How does an antibody grip a patch of helix where glycines leave little to hold, and where greasy methionine, leucine and tryptophan side chains sit among polar groups? That is the problem posed by this site on a bacterial winged helix-turn-helix domain-containing protein.

Our target: MQETIGMTAGLVWNYLNTNGPATTLKLKSALGISNSQLHLALGWLARENKIEITQLKHTCRISLGQ

Our starting antibody Fv: VH: QVQLQESGPGLVKPSETLSLTCTVSGGSVSSRNYFWGWIRQPPGKGLEWIGSIYYRGLTYYNPSLKSRVTISVDTSKNQFSLKMNSMTAADTAVYYCARISYIASSYSPHLISLYLRYWGQGTLVTVSS VL: QSALTQPPSVSGAPGQRVAISCTGSSANIGAGYDVHWYQQLPRTAPKLLIYGNSKRPSGVPDRFSGSQSGTSASLVITGLQPEDEADYFCQSSNNYTFHVVFGTGTKVTVL

Folding the sequences together gives this model.
Amino acid sequence: MQETIGMTAGLVWNYLNTNGPATTLKLKSALGISNSQLHLALGWLARENKIEITQLKHTCRISLGQ
Amino acid sequence: QVQLQESGPGLVKPSETLSLTCTVSGGSVSSRNYFWGWIRQPPGKGLEWIGSIYYRGLTYYNPSLKSRVTISVDTSKNQFSLKMNSMTAADTAVYYCARISYIASSYSPHLISLYLRYWGQGTLVTVSS
Amino acid sequence: QSALTQPPSVSGAPGQRVAISCTGSSANIGAGYDVHWYQQLPRTAPKLLIYGNSKRPSGVPDRFSGSQSGTSASLVITGLQPEDEADYFCQSSNNYTFHVVFGTGTKVTVL
């Protein structure tokens, strides 16, 4: 479980660092991960202050913090 | 047992592009369980990680080399490849491919750690006019 | 990412104990990332010797052991044998960048 969360967090962080801000839908499709995997990783990254989550109309945009 | 074998030219002229291929047997390059990496070692010197490729073609590069390196995968041949542009004499080295595993870190299990479980035998690439 | 620092060489007589240090920083080893070790016999590819700070892959003798404390790690060879004459590299990585960083390397000479 923790290896999967840590691995997914790294994949998300790298994607954002390379490609800039992305929606949750884009992250799922680009990284080939489930909604469950993404949200566990986003919680992990947010707790560590690595990302910012911006609520949009029908989705969230995720960007690197600071 | 997983085996890796480098192939490509042993001699490259200055300013030309190096192209190496690693053929994997006993496992799949498409697995989510592993990264596939390239490492080099100049004669008599230390090891330098060049970059890695992961599931769905995701790539990660050494910042010092990123501008001239491309790693790719061919799943139909179970191979991954290195291209390095603008070669100079300083790029003369033995080039290794490797399978990279990940585990939870012992004292910080929320962090994964990467290690190189299986290595190819290496291929010497000499850059000379 | 800065390289991990190792002594350039260590030596010992057959049967003796040698230790190789691997010094990192608060950003890598001190942050809790594991250290891995490779043995490179002359004219051969590196071979995984220790992973996860202290774990031995199948086939590695128990006279090789690893440990980590603070910002440093150590590889210990007990009962030193002539075939242990080789180069040894430590290695760490980063969870967010997936970068891999090797130590500067240590030559072990058996006297």

Every structure here is a model, and every verdict on binding comes from computation, not experiment. H: and L: mark the antibody's heavy and light chains, each numbered sequentially, and target residues have no prefix. Each step mutates the working design, our best so far, and is judged against it.

## Step 1: Two tyrosines and a leucine

Predicted binding after H:Y54F/H:L58E/L:Y96R is weaker. In the starting design, H:Y54 rests on M7 and L11, and H:L58 on L31. L:Y96 lies against W13, L45 and K50 and hydrogen-bonds to N14 and E48. The variant has no reliable pose, but putting charges at two packing positions plausibly costs more than removing a hydroxyl.

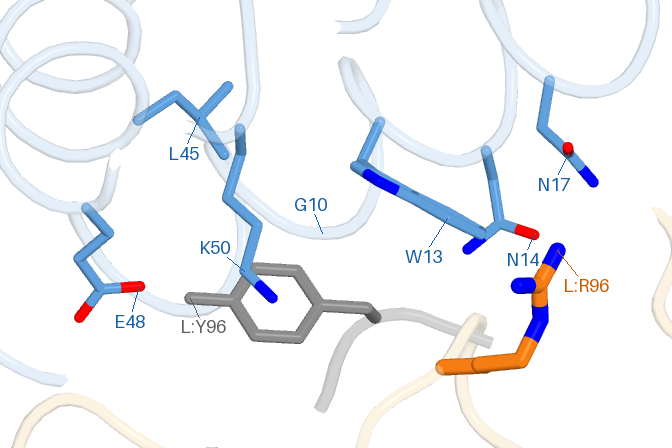
L:Y96R near W13, L45 and E48, overlaid on the earlier pose, with the old side chain gray, the new one orange and target residues blue. Each close-up shows one of several predicted models, with close polar atoms joined by dashes; the description keeps to bonds found in a majority of the models.

## Step 2: Redistributing bulk

The H:L58G/H:Y60W/L:F98Y variant is predicted to underperform the working design badly. Glycine removes the side chain covering L31, and tryptophan enlarges the ring beside N14. L:F98 sits over M7, G10 and L11, where an added hydroxyl may find no partner. With the docking uncertain, we cannot separate these effects.

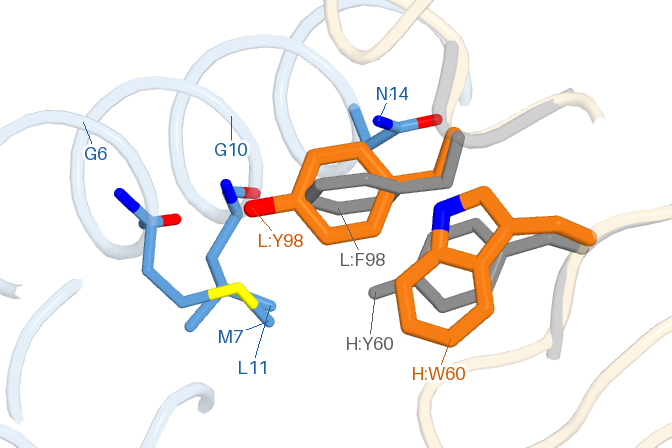
L:F98Y and H:Y60W, overlaid on the earlier pose, with M7, G10, L11 and N14.

## Step 3: The rings around M7

The expected effect of H:Y54W/H:I103S/L:F98P on affinity is severely detrimental. H:I103 only grazes E3, but the other two residues share M7 and L11. Again no dependable pose emerges. Tryptophan may crowd that patch, while proline gives up a flat ring and constrains the backbone.

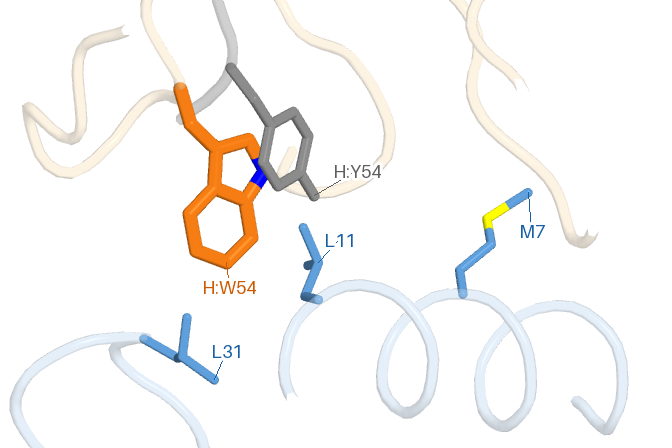
H:Y54W with M7, L11 and L31.

## Step 4: Beside W44

Following H:N33D/H:H110F/L:N95S, the target is predicted to be bound far better. H:H110 packs only on W44, whereas phenylalanine also reaches Q2 and I5, and neighboring H:L111 now meets W44 too. H:A104 stops packing on E3, and L:Y96 loses its hydrogen bond to E48.

Position H:33 makes no steady contact either way, and L:95 still just brushes G6 and G10. A less polar ring between I5 and W44 is therefore the likeliest explanation, though it is not tested alone. All three mutations go forward.

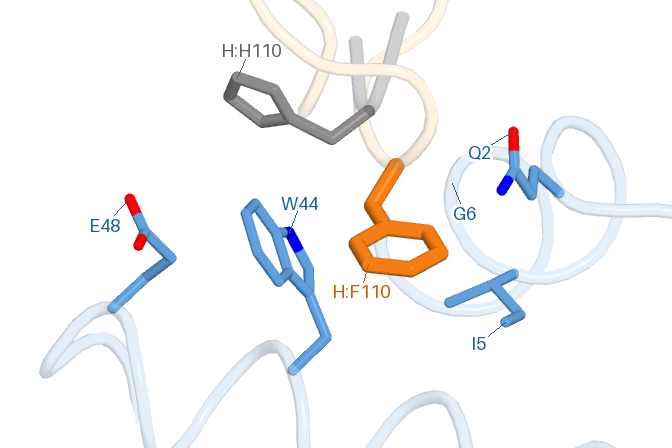
H:H110F with Q2, I5 and W44.

## Step 5: Neighbors in CDR-H2

Modelled binding after H:G57D/H:L58M is stronger. H:57 has no lasting contact before or after. Methionine keeps the leucine's hold on L31 and adds L11, so its longer, flexible chain may bridge the two. We keep both mutations. In this working design, L:Y96 and the H:F110 backbone also hydrogen-bond to W44.

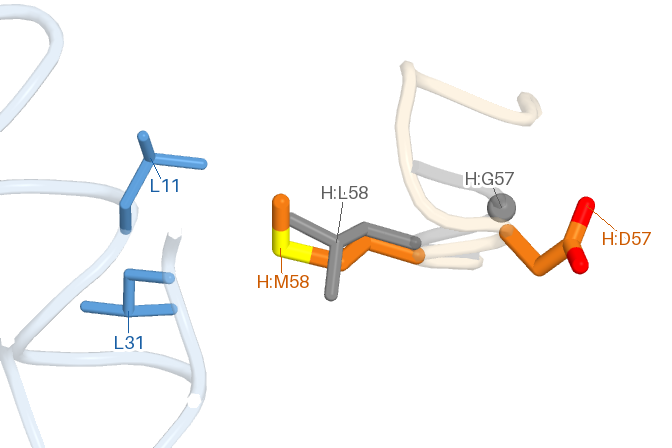
H:L58M and H:G57D with L11 and L31.

## Step 6: Helix end and helix face

The H:R56T/L:S95I/L:F98L variant is expected to fall far short of the working design. H:R56 hydrogen-bonds to the backbone of S29 and A30 and leans on L31 and G32, a reach threonine probably cannot match. Meanwhile L:95 grows bulkier near the target's glycines, and L:98 loses its ring. The pose is too uncertain to assign blame.

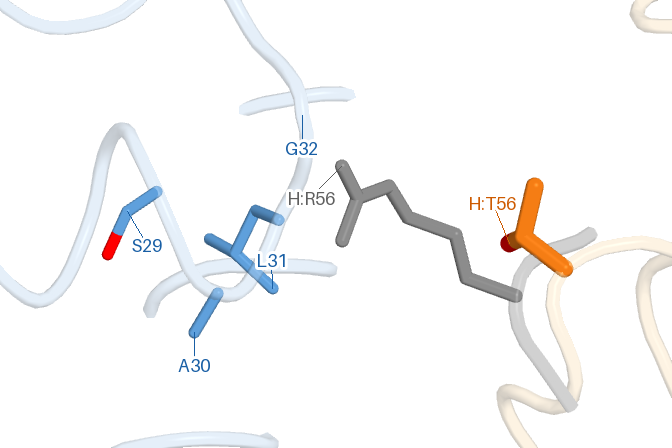
H:R56T, overlaid on the earlier pose, with S29, A30, L31 and G32.

## Step 7: Trading ring and charge

For H:R56Y/L:T97N/L:F98R, the predicted effect on affinity is strongly detrimental. There is no convincing pose, so we reason from the old contacts. Tyrosine lacks arginine's array of hydrogen-bond donors, asparagine removes the threonine methyl near W13, and arginine brings a charge to nonpolar M7 and L11.

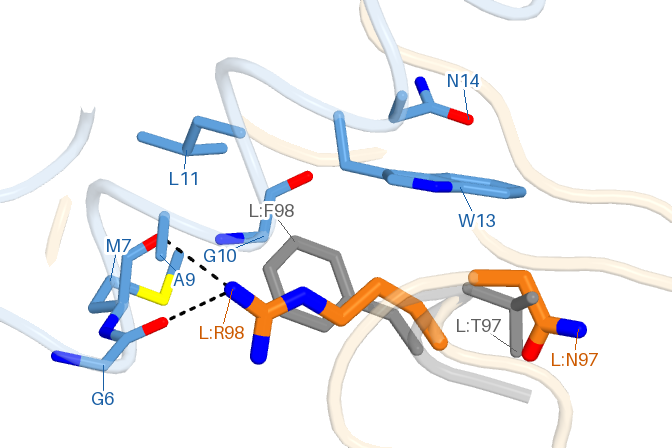
L:F98R and L:T97N with M7, G10, L11 and W13.

## Step 8: A glycine and two leucines

With H:R56G/H:F110L/L:T97L, the target is expected to be bound far worse. H:G56 loses steady contact altogether, although H:R32 picks up a hydrogen bond to the L31 backbone. H:L110 still touches Q2, I5 and W44 but drops the backbone hydrogen bond to W44, and L:L97 stays on W13. The missing arginine is the most visible loss, though the missing ring may matter too.

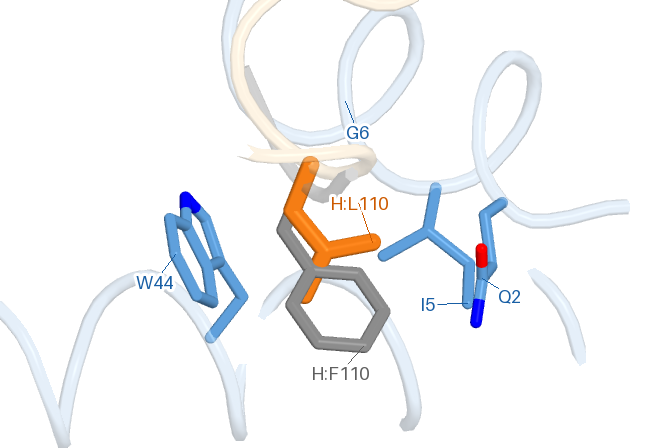
H:F110L with Q2, I5 and W44.

## Step 9: The target's tryptophans

Computed binding after H:L111Q/L:Y96P/L:T97N is much weaker. Glutamine gives up H:L111's packing on W44. Proline keeps W13 and the backbone hydrogen bond to N14, but loses L45, K50 and the bond to W44. L:N97 merely skims W13 and N14. Elsewhere, H:R32 gains the L31 backbone, while the bonds from H:R56 to S29 and H:F110 to W44 disappear. Uncovering so much hydrophobic surface probably explains the drop.

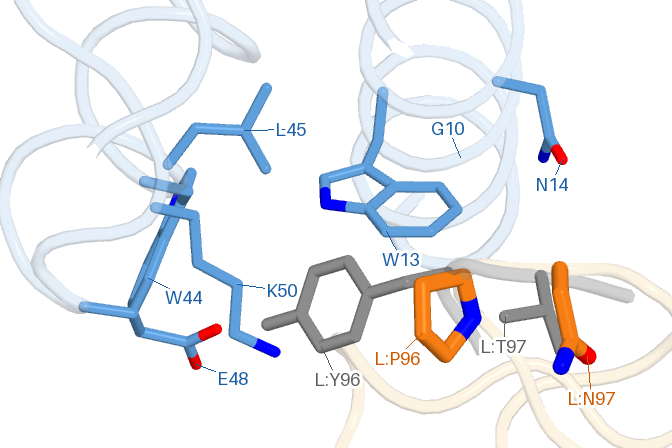
L:Y96P and L:T97N with W13, N14, W44 and L45.

## Step 10: Aliphatic replacements

The H:R56L/H:L111I/L:F98L variant is predicted to trail the working design by a wide margin. H:I111 preserves the packing on W44, but H:L56 makes no steady contact, and L:L98 touches only G10, letting go of M7 and L11. H:F110 also loses its bond to W44. New hydrogen bonds, from H:R32 to L31 and L:T97 to N14, apparently cannot compensate. Hydrophobicity without the matching shape seems not to be enough.

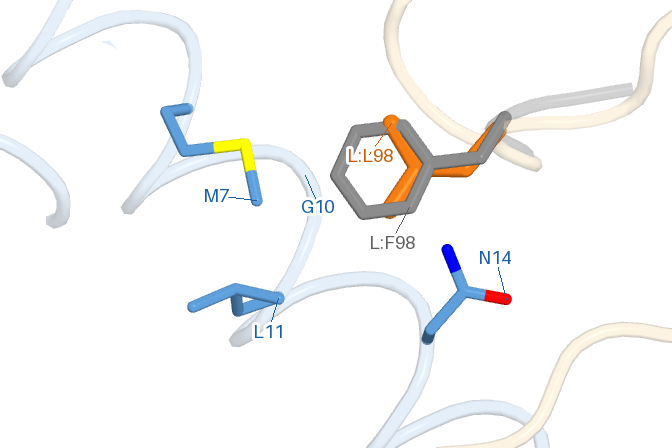
L:F98L with M7, G10 and L11.

## Step 11: Across the heavy-chain loops

The modelled effect of H:R32N/H:Y60M/H:F110L on affinity is detrimental. Asparagine loses H:R32's hydrogen bond to the G32 backbone. H:M60 stays on N14, which H:M58 and L:F98 now also touch, and H:L110 keeps the phenylalanine's contacts. But H:R56 releases S29, and H:A104 and H:I112 both release E3, suggesting a loosened edge. This smaller setback hints that H:F110L is not the whole story in step 8.

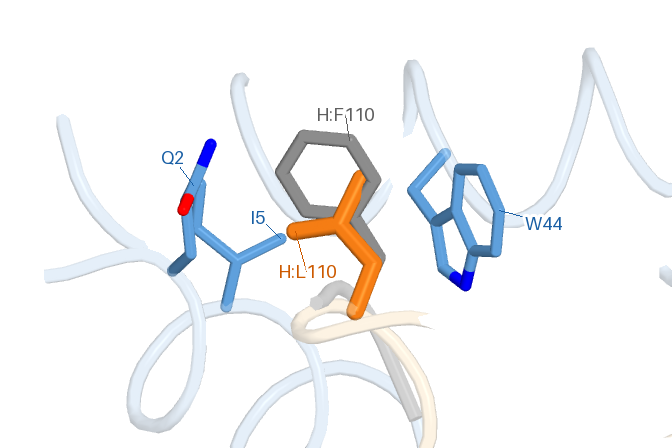
H:F110L beside Q2, I5 and W44.

## Step 12: Charges in CDR-H3

Following H:S101D/H:R117Q, the target is predicted to be bound about as well as before. Neither position holds the target, before or after, which fits the outcome. H:R32 shifts its backbone partner from G32 to L31, and H:R56 loses S29. We leave the working design unchanged.

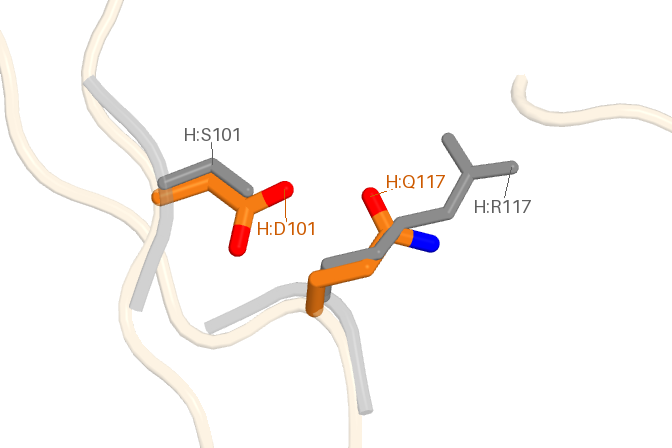
H:S101D and H:R117Q, with no target residue close enough to draw.

## Step 13: Near the target's N-terminus

Predicted binding after H:Y54F/H:S101D/H:A104L is stronger. H:F54 retains M7 and L11, so the hydroxyl looks dispensable, and suspicion in step 1 falls more on the charges. H:D101 remains out of contact. H:L104 trades alanine's backbone hydrogen bond to E3 for packing on T4.

H:R32 now forms a salt bridge with E3 and again switches from G32 to L31, while H:R56 releases S29 and H:L111 leaves W44. The salt bridge and new packing may outweigh those losses, but no mutation is isolated. All three carry forward.

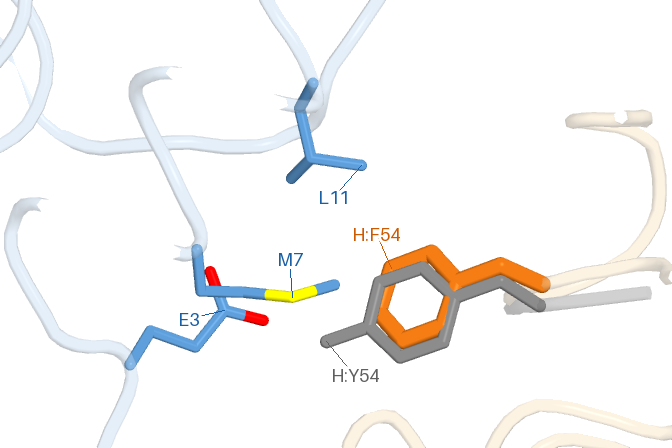
H:Y54F with E3, M7 and L11.

## Step 14: Side-chain size in CDR-H3

The H:Y102N/H:L104Y/H:F110V variant is expected to underperform the working design severely. Yet H:N102 still touches M7, H:Y104 touches T4, and H:V110 touches I5 and W44, with its backbone bonding to G6 instead of W44. These contacts do not explain so large a drop. Perhaps the smaller side chains at H:102 and H:110 bury less surface.

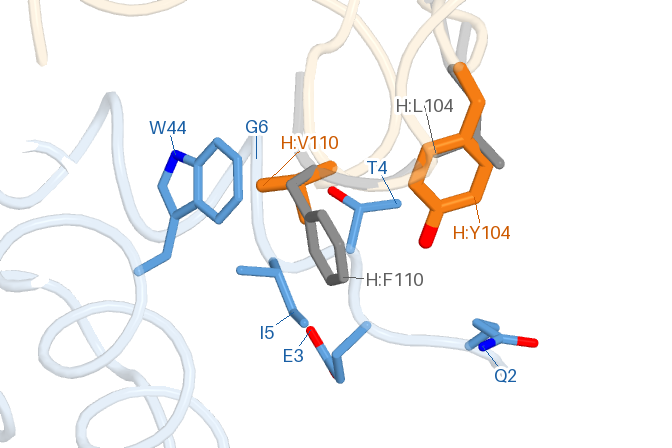
H:F110V and H:L104Y with T4, I5, G6 and W44.

## Step 15: Relocating an arginine

The predicted effect of H:R32T/H:L104R/L:S95A on affinity is sharply detrimental. H:T32 packs on M1 but loses the E3 salt bridge and the hydrogen bond to L31. H:R104 stays on T4 without replacing that bridge, L:A95 still hardly meets G6 and G10, and H:L111 regains W44. Losing H:R32 is the likeliest cause, consistent with step 11.

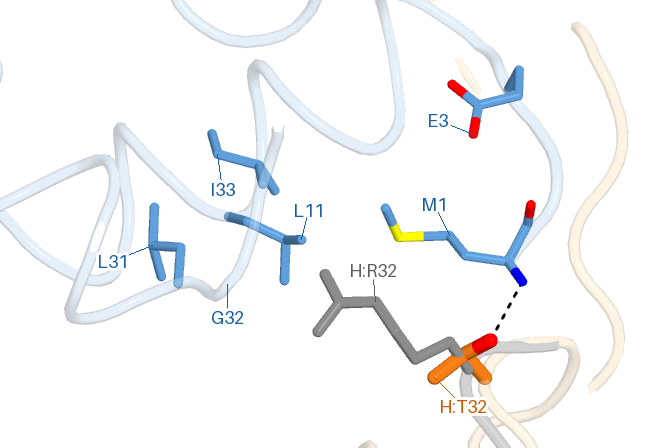
H:R32T with M1, E3 and L31.

## What this target wants

Our best design comes from step 13 and combines H:N33D/H:Y54F/H:G57D/H:L58M/H:S101D/H:A104L/H:H110F/L:N95S. It is predicted to bind far better than the start, with a confidently modelled interface.

Its sequences: VH: QVQLQESGPGLVKPSETLSLTCTVSGGSVSSRDYFWGWIRQPPGKGLEWIGSIFYRDMTYYNPSLKSRVTISVDTSKNQFSLKMNSMTAADTAVYYCARIDYILSSYSPFLISLYLRYWGQGTLVTVSS VL: QSALTQPPSVSGAPGQRVAISCTGSSANIGAGYDVHWYQQLPRTAPKLLIYGNSKRPSGVPDRFSGSQSGTSASLVITGLQPEDEADYFCQSSNSYTFHVVFGTGTKVTVL

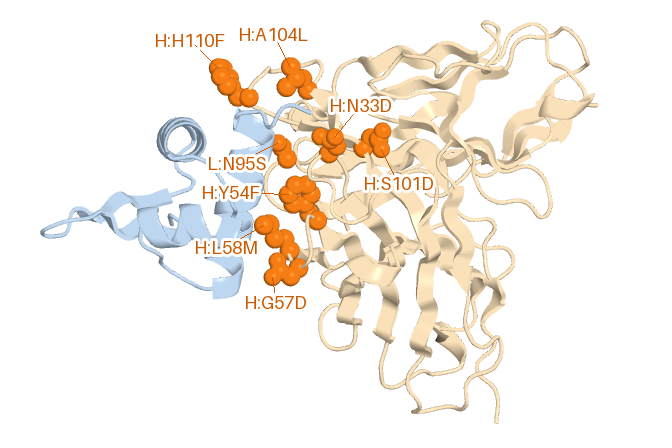
The final complex, with the target pale blue, the antibody pale orange and side chains that differ from the start as orange spheres.

The predictions favor an aromatic cover for the target's first helix. H:F35, H:F54, H:Y102 and L:F98 surround M7, helped by H:I112, with L:F98 also lying over G10 and L11. L:Y96 spans W13, L45 and K50 and hydrogen-bonds to N14 and W44, flanked by L:T97 on W13 and H:Y60 on N14. Nonpolar side chains complete the patch: phenylalanine at H:110 for I5 and W44, methionine at H:58 for L31, and leucine at H:104 for T4.

At the rim, they favor arginine at H:32, pairing with E3 and the L31 backbone. H:R56 is worth keeping too, since every variant replacing it is predicted to fare far worse, although it makes no steady contact in the final model. The same penalty accompanies every replacement of L:F98.

Because mutations always arrive in groups, these preferences remain inferences. The models argue against putting charges on the hydrophobic patch, shrinking the rings that cover it, or removing the arginines at its edge.